User: What chemical problem does this site pose for a binder?

Reply: The target, a DUF982 domain-containing protein from Rhizobium, presents a largely helical surface where tryptophan, tyrosines and methionines lie beside serines, glutamines and arginines. A binder has to cover the greasy parts without stranding polar groups away from water. Both the structures and the binding effects here are model predictions, so experiments might show something different.

User: Here are the sequences.

Target: MGSVINVGFSLIWETPVVIHKGDFCTRAIDGPREALRYLQRDFGRRSGQLYWSAVYSCMMALRYRSAPELARKYFIIACGSARIDVD

Starting minibinder: NISFDSLSEEKKSLIKFIRSNKLIKDGLKELFGSKESLKKLIKEGKKEVVMEKLLEFIKKHPEETKKLGLKMGQAFGMLMDNPEAIDLIDFN

Each step is compared with the best design so far. What happens with K to Q at binder position 59?

Reply: The binder's K59, in helix 4, only grazes the target's R63. Predicted binding is unchanged, or nearly so, and the starting design stays. Glutamine makes the same glancing contact, which suggests that the charge here matters little.

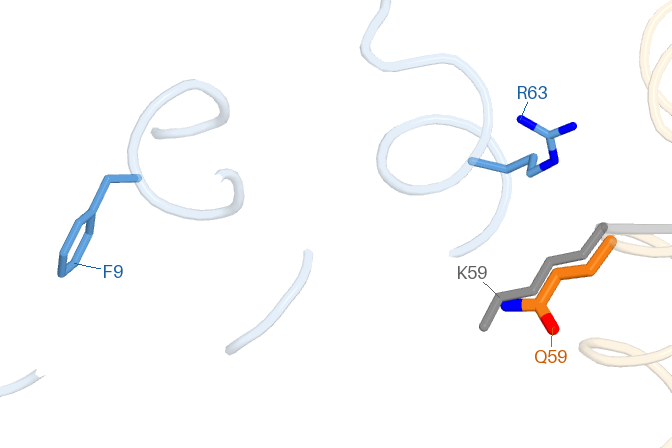
K to Q at position 59 near the target's F9 and R63, with the old side chain gray, the new one orange and target residues blue. Here and below, any dashes link polar atoms that lie close in one sampled model; the discussion ignores those that don't recur across predictions.

User: And L to A at position 55, in the same helix?

Reply: The leucine rests against the target's M59. Computed binding goes up, and this becomes the best design so far. Alanine hardly reaches M59, so the contacts do not explain the gain, though a smaller side chain may let the helix settle more comfortably.

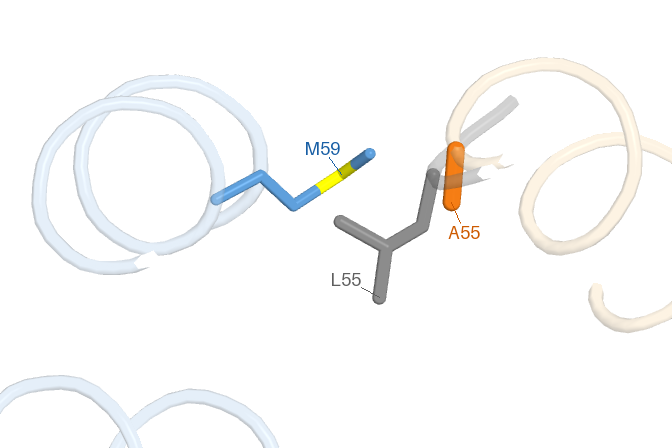
L to A at position 55, beside the target's M59.

User: What about L to A next door, at position 54?

Reply: The binder's L54 lies against the target's Y56 and M59. The predicted effect is negative, so leucine stays. The variant has no reliable placement on the target, probably because a methyl group cannot fill the space leucine occupies between those side chains.

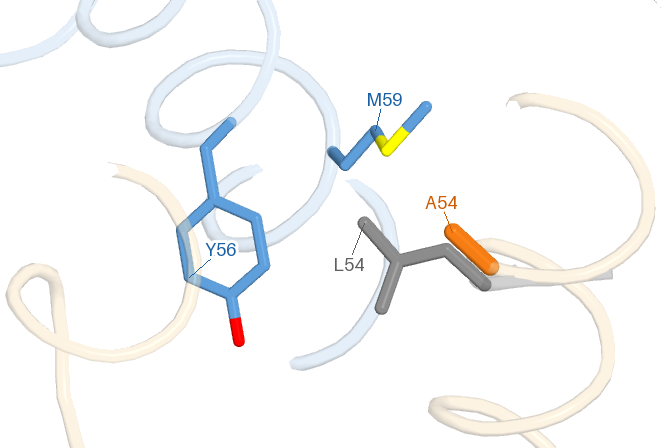
L to A at position 54, with the target's Y56 and M59.

User: How does L to E at position 70 fare?

Reply: This leucine, in binder helix 6, touches the target's S53, Y56, S57 and Y74. Computed binding goes down sharply, and the substitution is dropped. No dependable binding arrangement emerges. A carboxylate between the tyrosines would probably give up water with no positive partner in return.

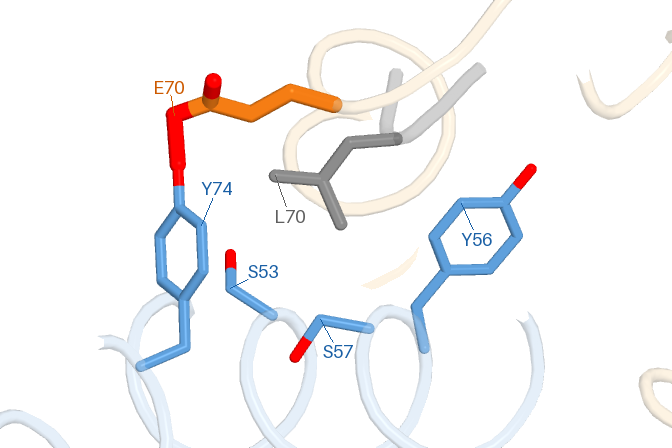
L to E at position 70, among the target's S53, Y56, S57 and Y74.

User: What does Q to E at position 74 do?

Reply: The binder's Q74 touches the target's Q49 and hydrogen bonds to its S53. The variant comes out behind in the prediction and is set aside. Its position on the target is uncertain. Glutamate has a similar shape but adds a charge and lacks the amide's hydrogen bond donor, and either difference could be responsible.

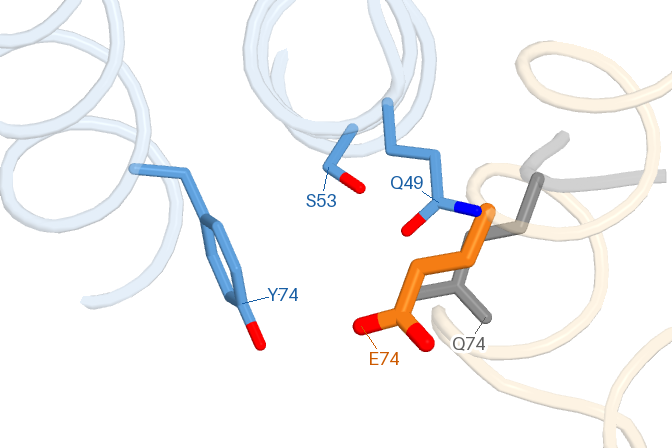
Q to E at position 74, near the target's Q49, S53 and Y74.

User: Suppose we make L to A at position 70.

Reply: That is again the leucine meeting the target's S53, Y56, S57 and Y74. Predicted binding is reduced, though less than with glutamate, and leucine remains. This complex is also poorly defined. Together the variants suggest that losing the hydrophobic bulk is costly and that introducing a charge adds to the cost.

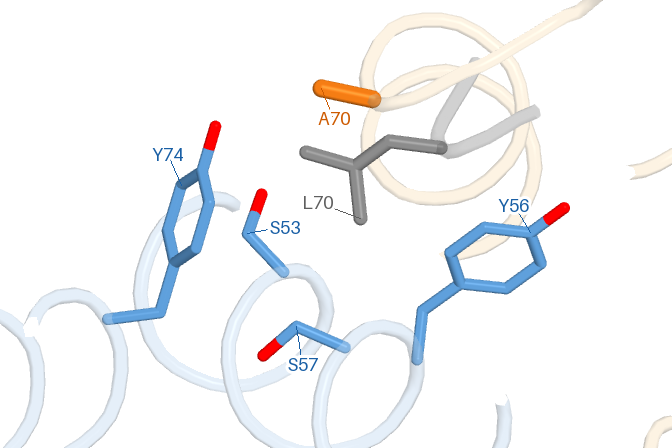
L to A at position 70, among the target's S53, Y56, S57 and Y74.

User: And D to N at position 81?

Reply: The binder's D81, in helix 6, touches the target's S47 and hydrogen bonds to its G48 backbone and W52. The predicted effect is negative, so aspartate stays. Asparagine merely touches G48, without those hydrogen bonds, and amid other shifts the binder's Q74 loses its bond to the target's S53. A carboxylate probably suits these NH groups better, since both of its oxygens are strong acceptors.

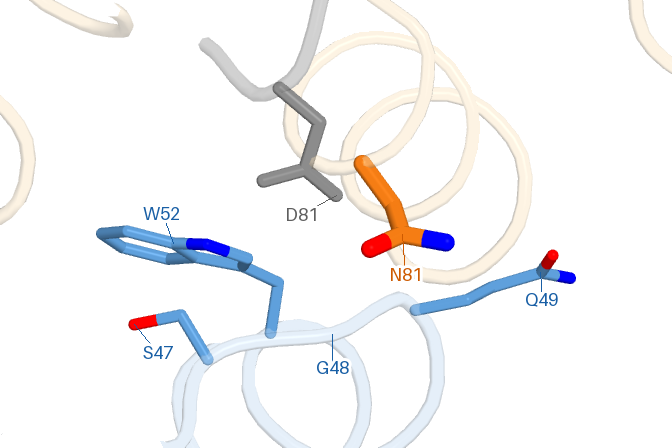
D to N at position 81, with the target's S47, G48, Q49 and W52.

User: What follows from G to A at position 69?

Reply: This glycine sits in a binder loop, just brushing the target's Y56. The variant comes out far behind in the prediction and is not kept. It cannot be placed with confidence. So faint a contact explains little, but the loop may need backbone angles that favor glycine, or there may be no room for a methyl group.

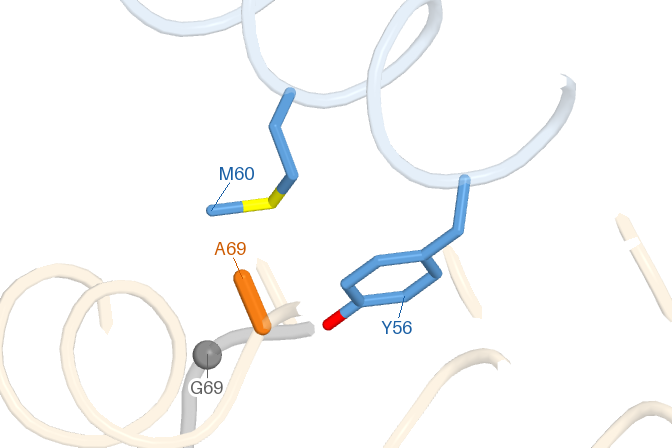
G to A at position 69, near the target's Y56 and M60.

User: How about K to D at position 47?

Reply: The lysine, in binder helix 4, hydrogen bonds to the backbone of the target's R46. Predicted binding is improved, and the best design so far now carries D47 along with A55. Aspartate forms a salt bridge with R46 and touches the target's W52. Replacing a like charge with an opposite one beside the arginine is the likely benefit, although contacts also shift farther along the interface.

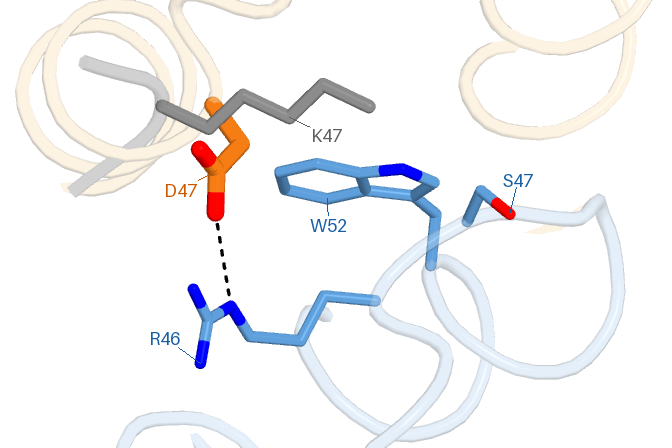
K to D at position 47, with the target's R46, S47 and W52.

User: What happens with I to K at position 58?

Reply: The binder's I58, in helix 4, nestles among the target's Y56, M59, M60 and Y64, and its backbone hydrogen bonds to Y64. Computed binding goes down steeply, so isoleucine stays. The model finds no convincing way to seat the variant. Lysine would put a charge among methionines and aromatic rings, close to the target's positive R63.

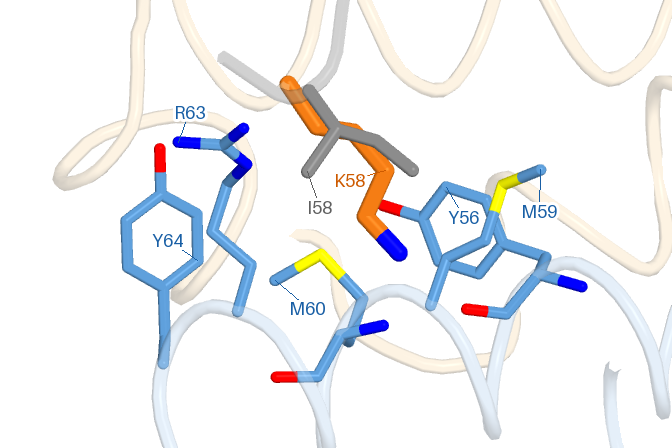
I to K at position 58, overlaid on the earlier design's pose, with the target's Y56, M59, M60, R63 and Y64.

User: And P to Y at position 62?

Reply: The proline, in binder helix 5, leans on the target's Y64. The predicted effect is strongly negative, and proline is retained. The variant's placement is unresolved. Proline's compact ring may suit the tyrosine while also shaping the binder's backbone, and a large aromatic side chain could upset both roles.

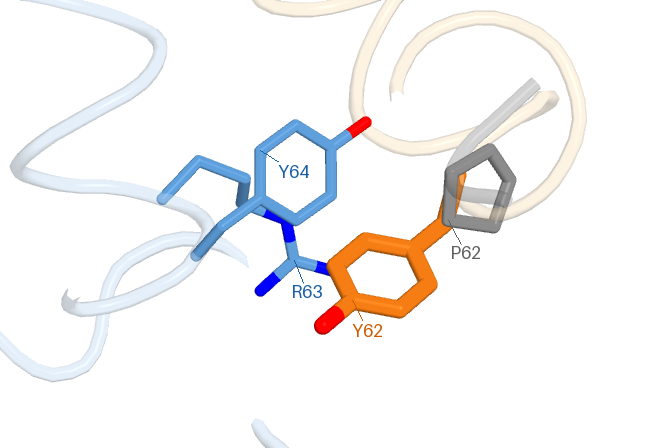
P to Y at position 62, near the target's R63 and Y64.

User: What about I to Y at position 58?

Reply: Isoleucine is still enclosed by the target's Y56, M59, M60 and Y64. Predicted binding is greatly reduced, and the substitution is discarded. No trustworthy complex emerges. Tyrosine is uncharged, so avoiding charge is apparently not enough here, and its long, flat ring probably does not fit.

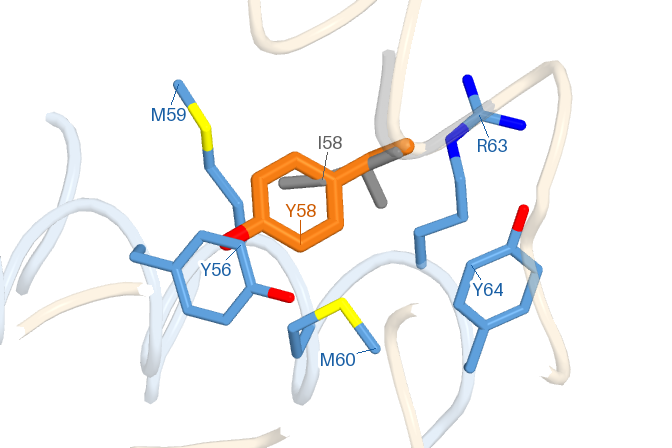
I to Y at position 58, overlaid on the earlier design's pose, with the target's Y56, M59, M60, R63 and Y64.

User: How does L to F at position 54 compare?

Reply: The leucine contacts the target's Y56 and M59. This variant comes out far behind in the prediction, so L54 stays. Phenylalanine holds no consistent contact with the target, and the binder's V50, A55 and T65 lose contacts while a few others form elsewhere. With alanine also unfavorable, the space seems to need something of leucine's size and shape.

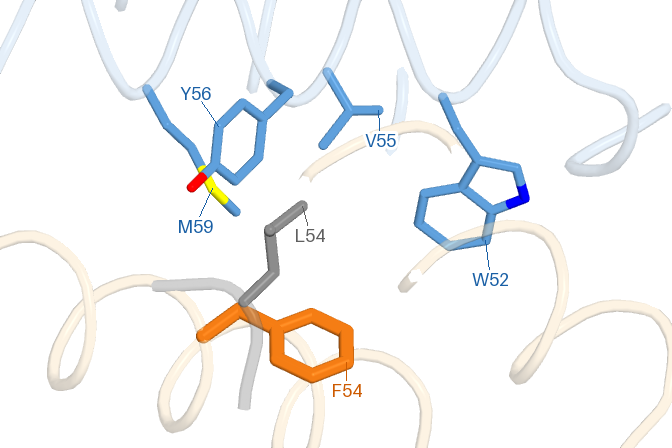
L to F at position 54, with the target's W52, V55, Y56 and M59.

User: What does M to D at position 80 do?

Reply: The methionine, in binder helix 6, lies against the target's W52. Computed binding goes up by a wide margin, and D80 joins the best design so far. Aspartate still touches W52, but also hydrogen bonds to it and to the target's G48 backbone, and reaches its S47. These are the partners the binder's D81 had earlier. The carboxylate probably satisfies the indole and backbone NH groups in a way methionine cannot.

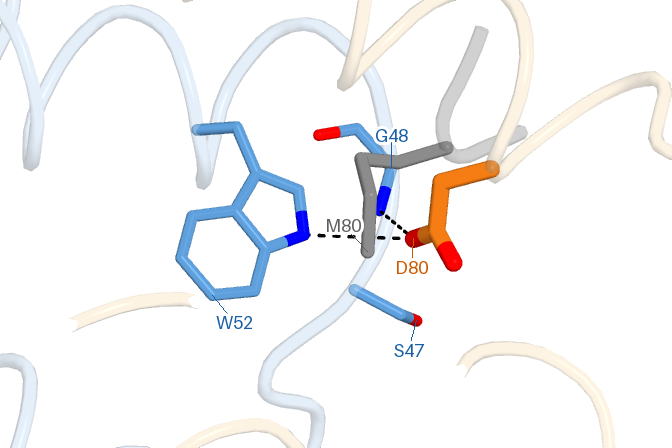
M to D at position 80, with the target's S47, G48 and W52.

User: And from there, D to F at position 80?

Reply: That replaces the aspartate that touches the target's S47 and bonds to its G48 and W52. The predicted effect is negative, so D80 remains. Phenylalanine touches only W52, and the binder's D81 loses a hydrogen bond to the target's Q49 backbone. As with methionine, hydrophobic contact alone appears to be worth less here than hydrogen bonding.

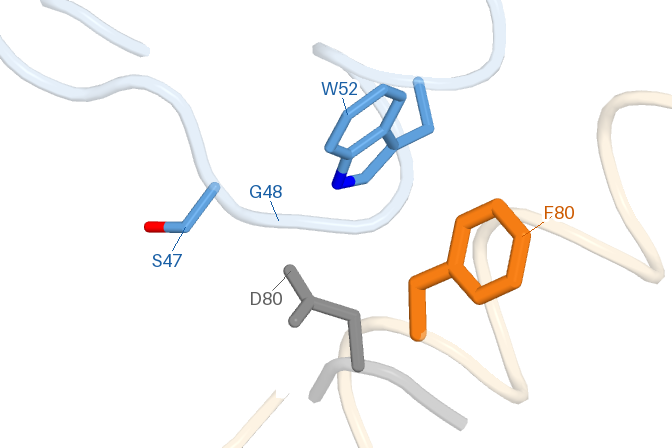
D to F at position 80, with the target's S47, G48 and W52.

User: What comes of G to K at position 73?

Reply: This glycine, in binder helix 6, makes only faint contact with the target's W52 and Y56. Predicted binding is sharply reduced, and glycine is kept. How the variant would sit is unclear. Having no side chain may let the helix approach those rings closely, whereas lysine would wedge bulk and charge between the proteins.

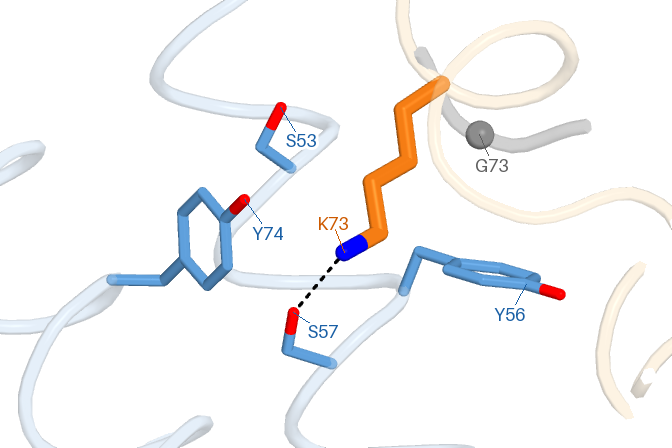
G to K at position 73, near the target's S53, Y56, S57 and Y74.

User: How about F to Y at position 76?

Reply: The binder's F76, also in helix 6, meets the target's W52. Computed binding goes down, so phenylalanine stays. Tyrosine keeps that contact, while elsewhere the binder's L70 gains a contact with the target's L70 and the binder's P62 loses the target's Y64. These shifts give no clear explanation, but the added hydroxyl may lack a partner.

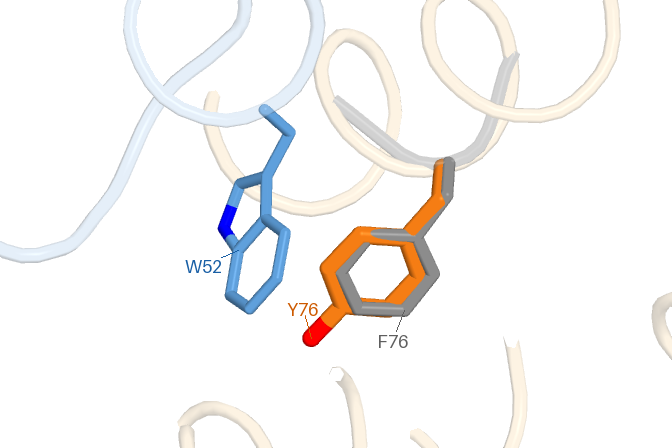
F to Y at position 76, beside the target's W52.

User: And I to Q at position 58?

Reply: The isoleucine now touches the target's Y56, M59, M60, R63 and Y64, with its backbone bonded to Y64. The predicted effect is strongly negative, and I58 stays. Glutamine keeps Y56 and M59 but loses the rest, including the hydrogen bond. Taken with lysine and tyrosine, this suggests a pocket suited to a compact, branched, nonpolar side chain.

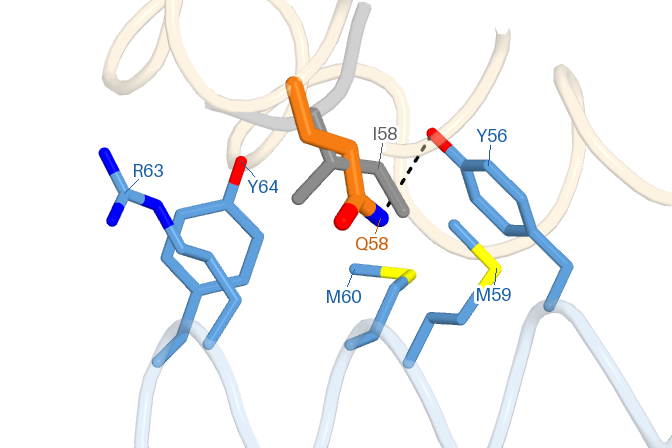
I to Q at position 58, with the target's Y56, M59, M60, R63 and Y64.

User: Which design is best overall?

Reply: It combines L to A at position 55, K to D at position 47 and M to D at position 80. It comes out far ahead of the starting design in the prediction, with a confidently modelled interface.

Final design: NISFDSLSEEKKSLIKFIRSNKLIKDGLKELFGSKESLKKLIKEGKDEVVMEKLAEFIKKHPEETKKLGLKMGQAFGMLDDNPEAIDLIDFN

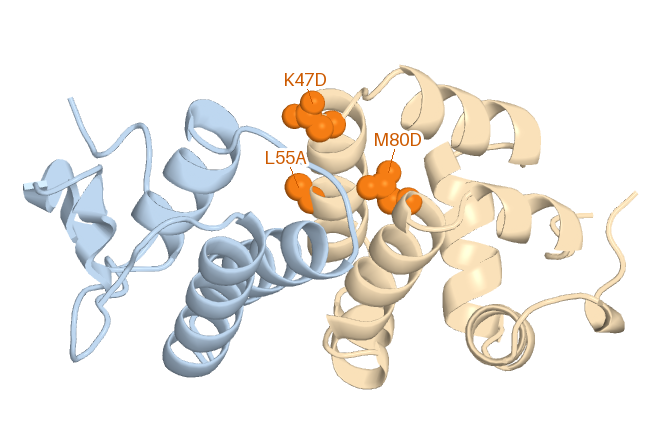
The whole final complex, with the target pale blue, the binder pale orange and side chains that differ from the start as orange spheres.

User: So what does this target want from a binder?

Reply: The predictions favor a closely fitted hydrophobic center with acidic groups at one edge. In the center, the binder's I58 fills the space around the target's Y56, M59, M60 and Y64, its L54 meets the target's W52 and Y56, and its L70 meets the target's S57 and Y74. The binder's M51 also makes broad contact, though no substitution tests it.

At the edge, the predictions favor aspartate at binder position 47 to pair with the target's R46, and at position 80 to accept hydrogen bonds from the target's G48 and W52. Aspartate at 81 and glutamine at 74 are also preferred to their close relatives, though both comparisons predate D80. Elsewhere on the binder, they favor alanine over leucine at 55, glycine at 69 and 73, proline at 62 and phenylalanine at 76.

What the predictions disfavor is charge at binder positions 58 and 70, a polar amide at 58, aromatic bulk at 54, 58 or 62, trimming the leucines at 54 and 70, and trading the hydrogen bonds at 80 for hydrophobic contact alone.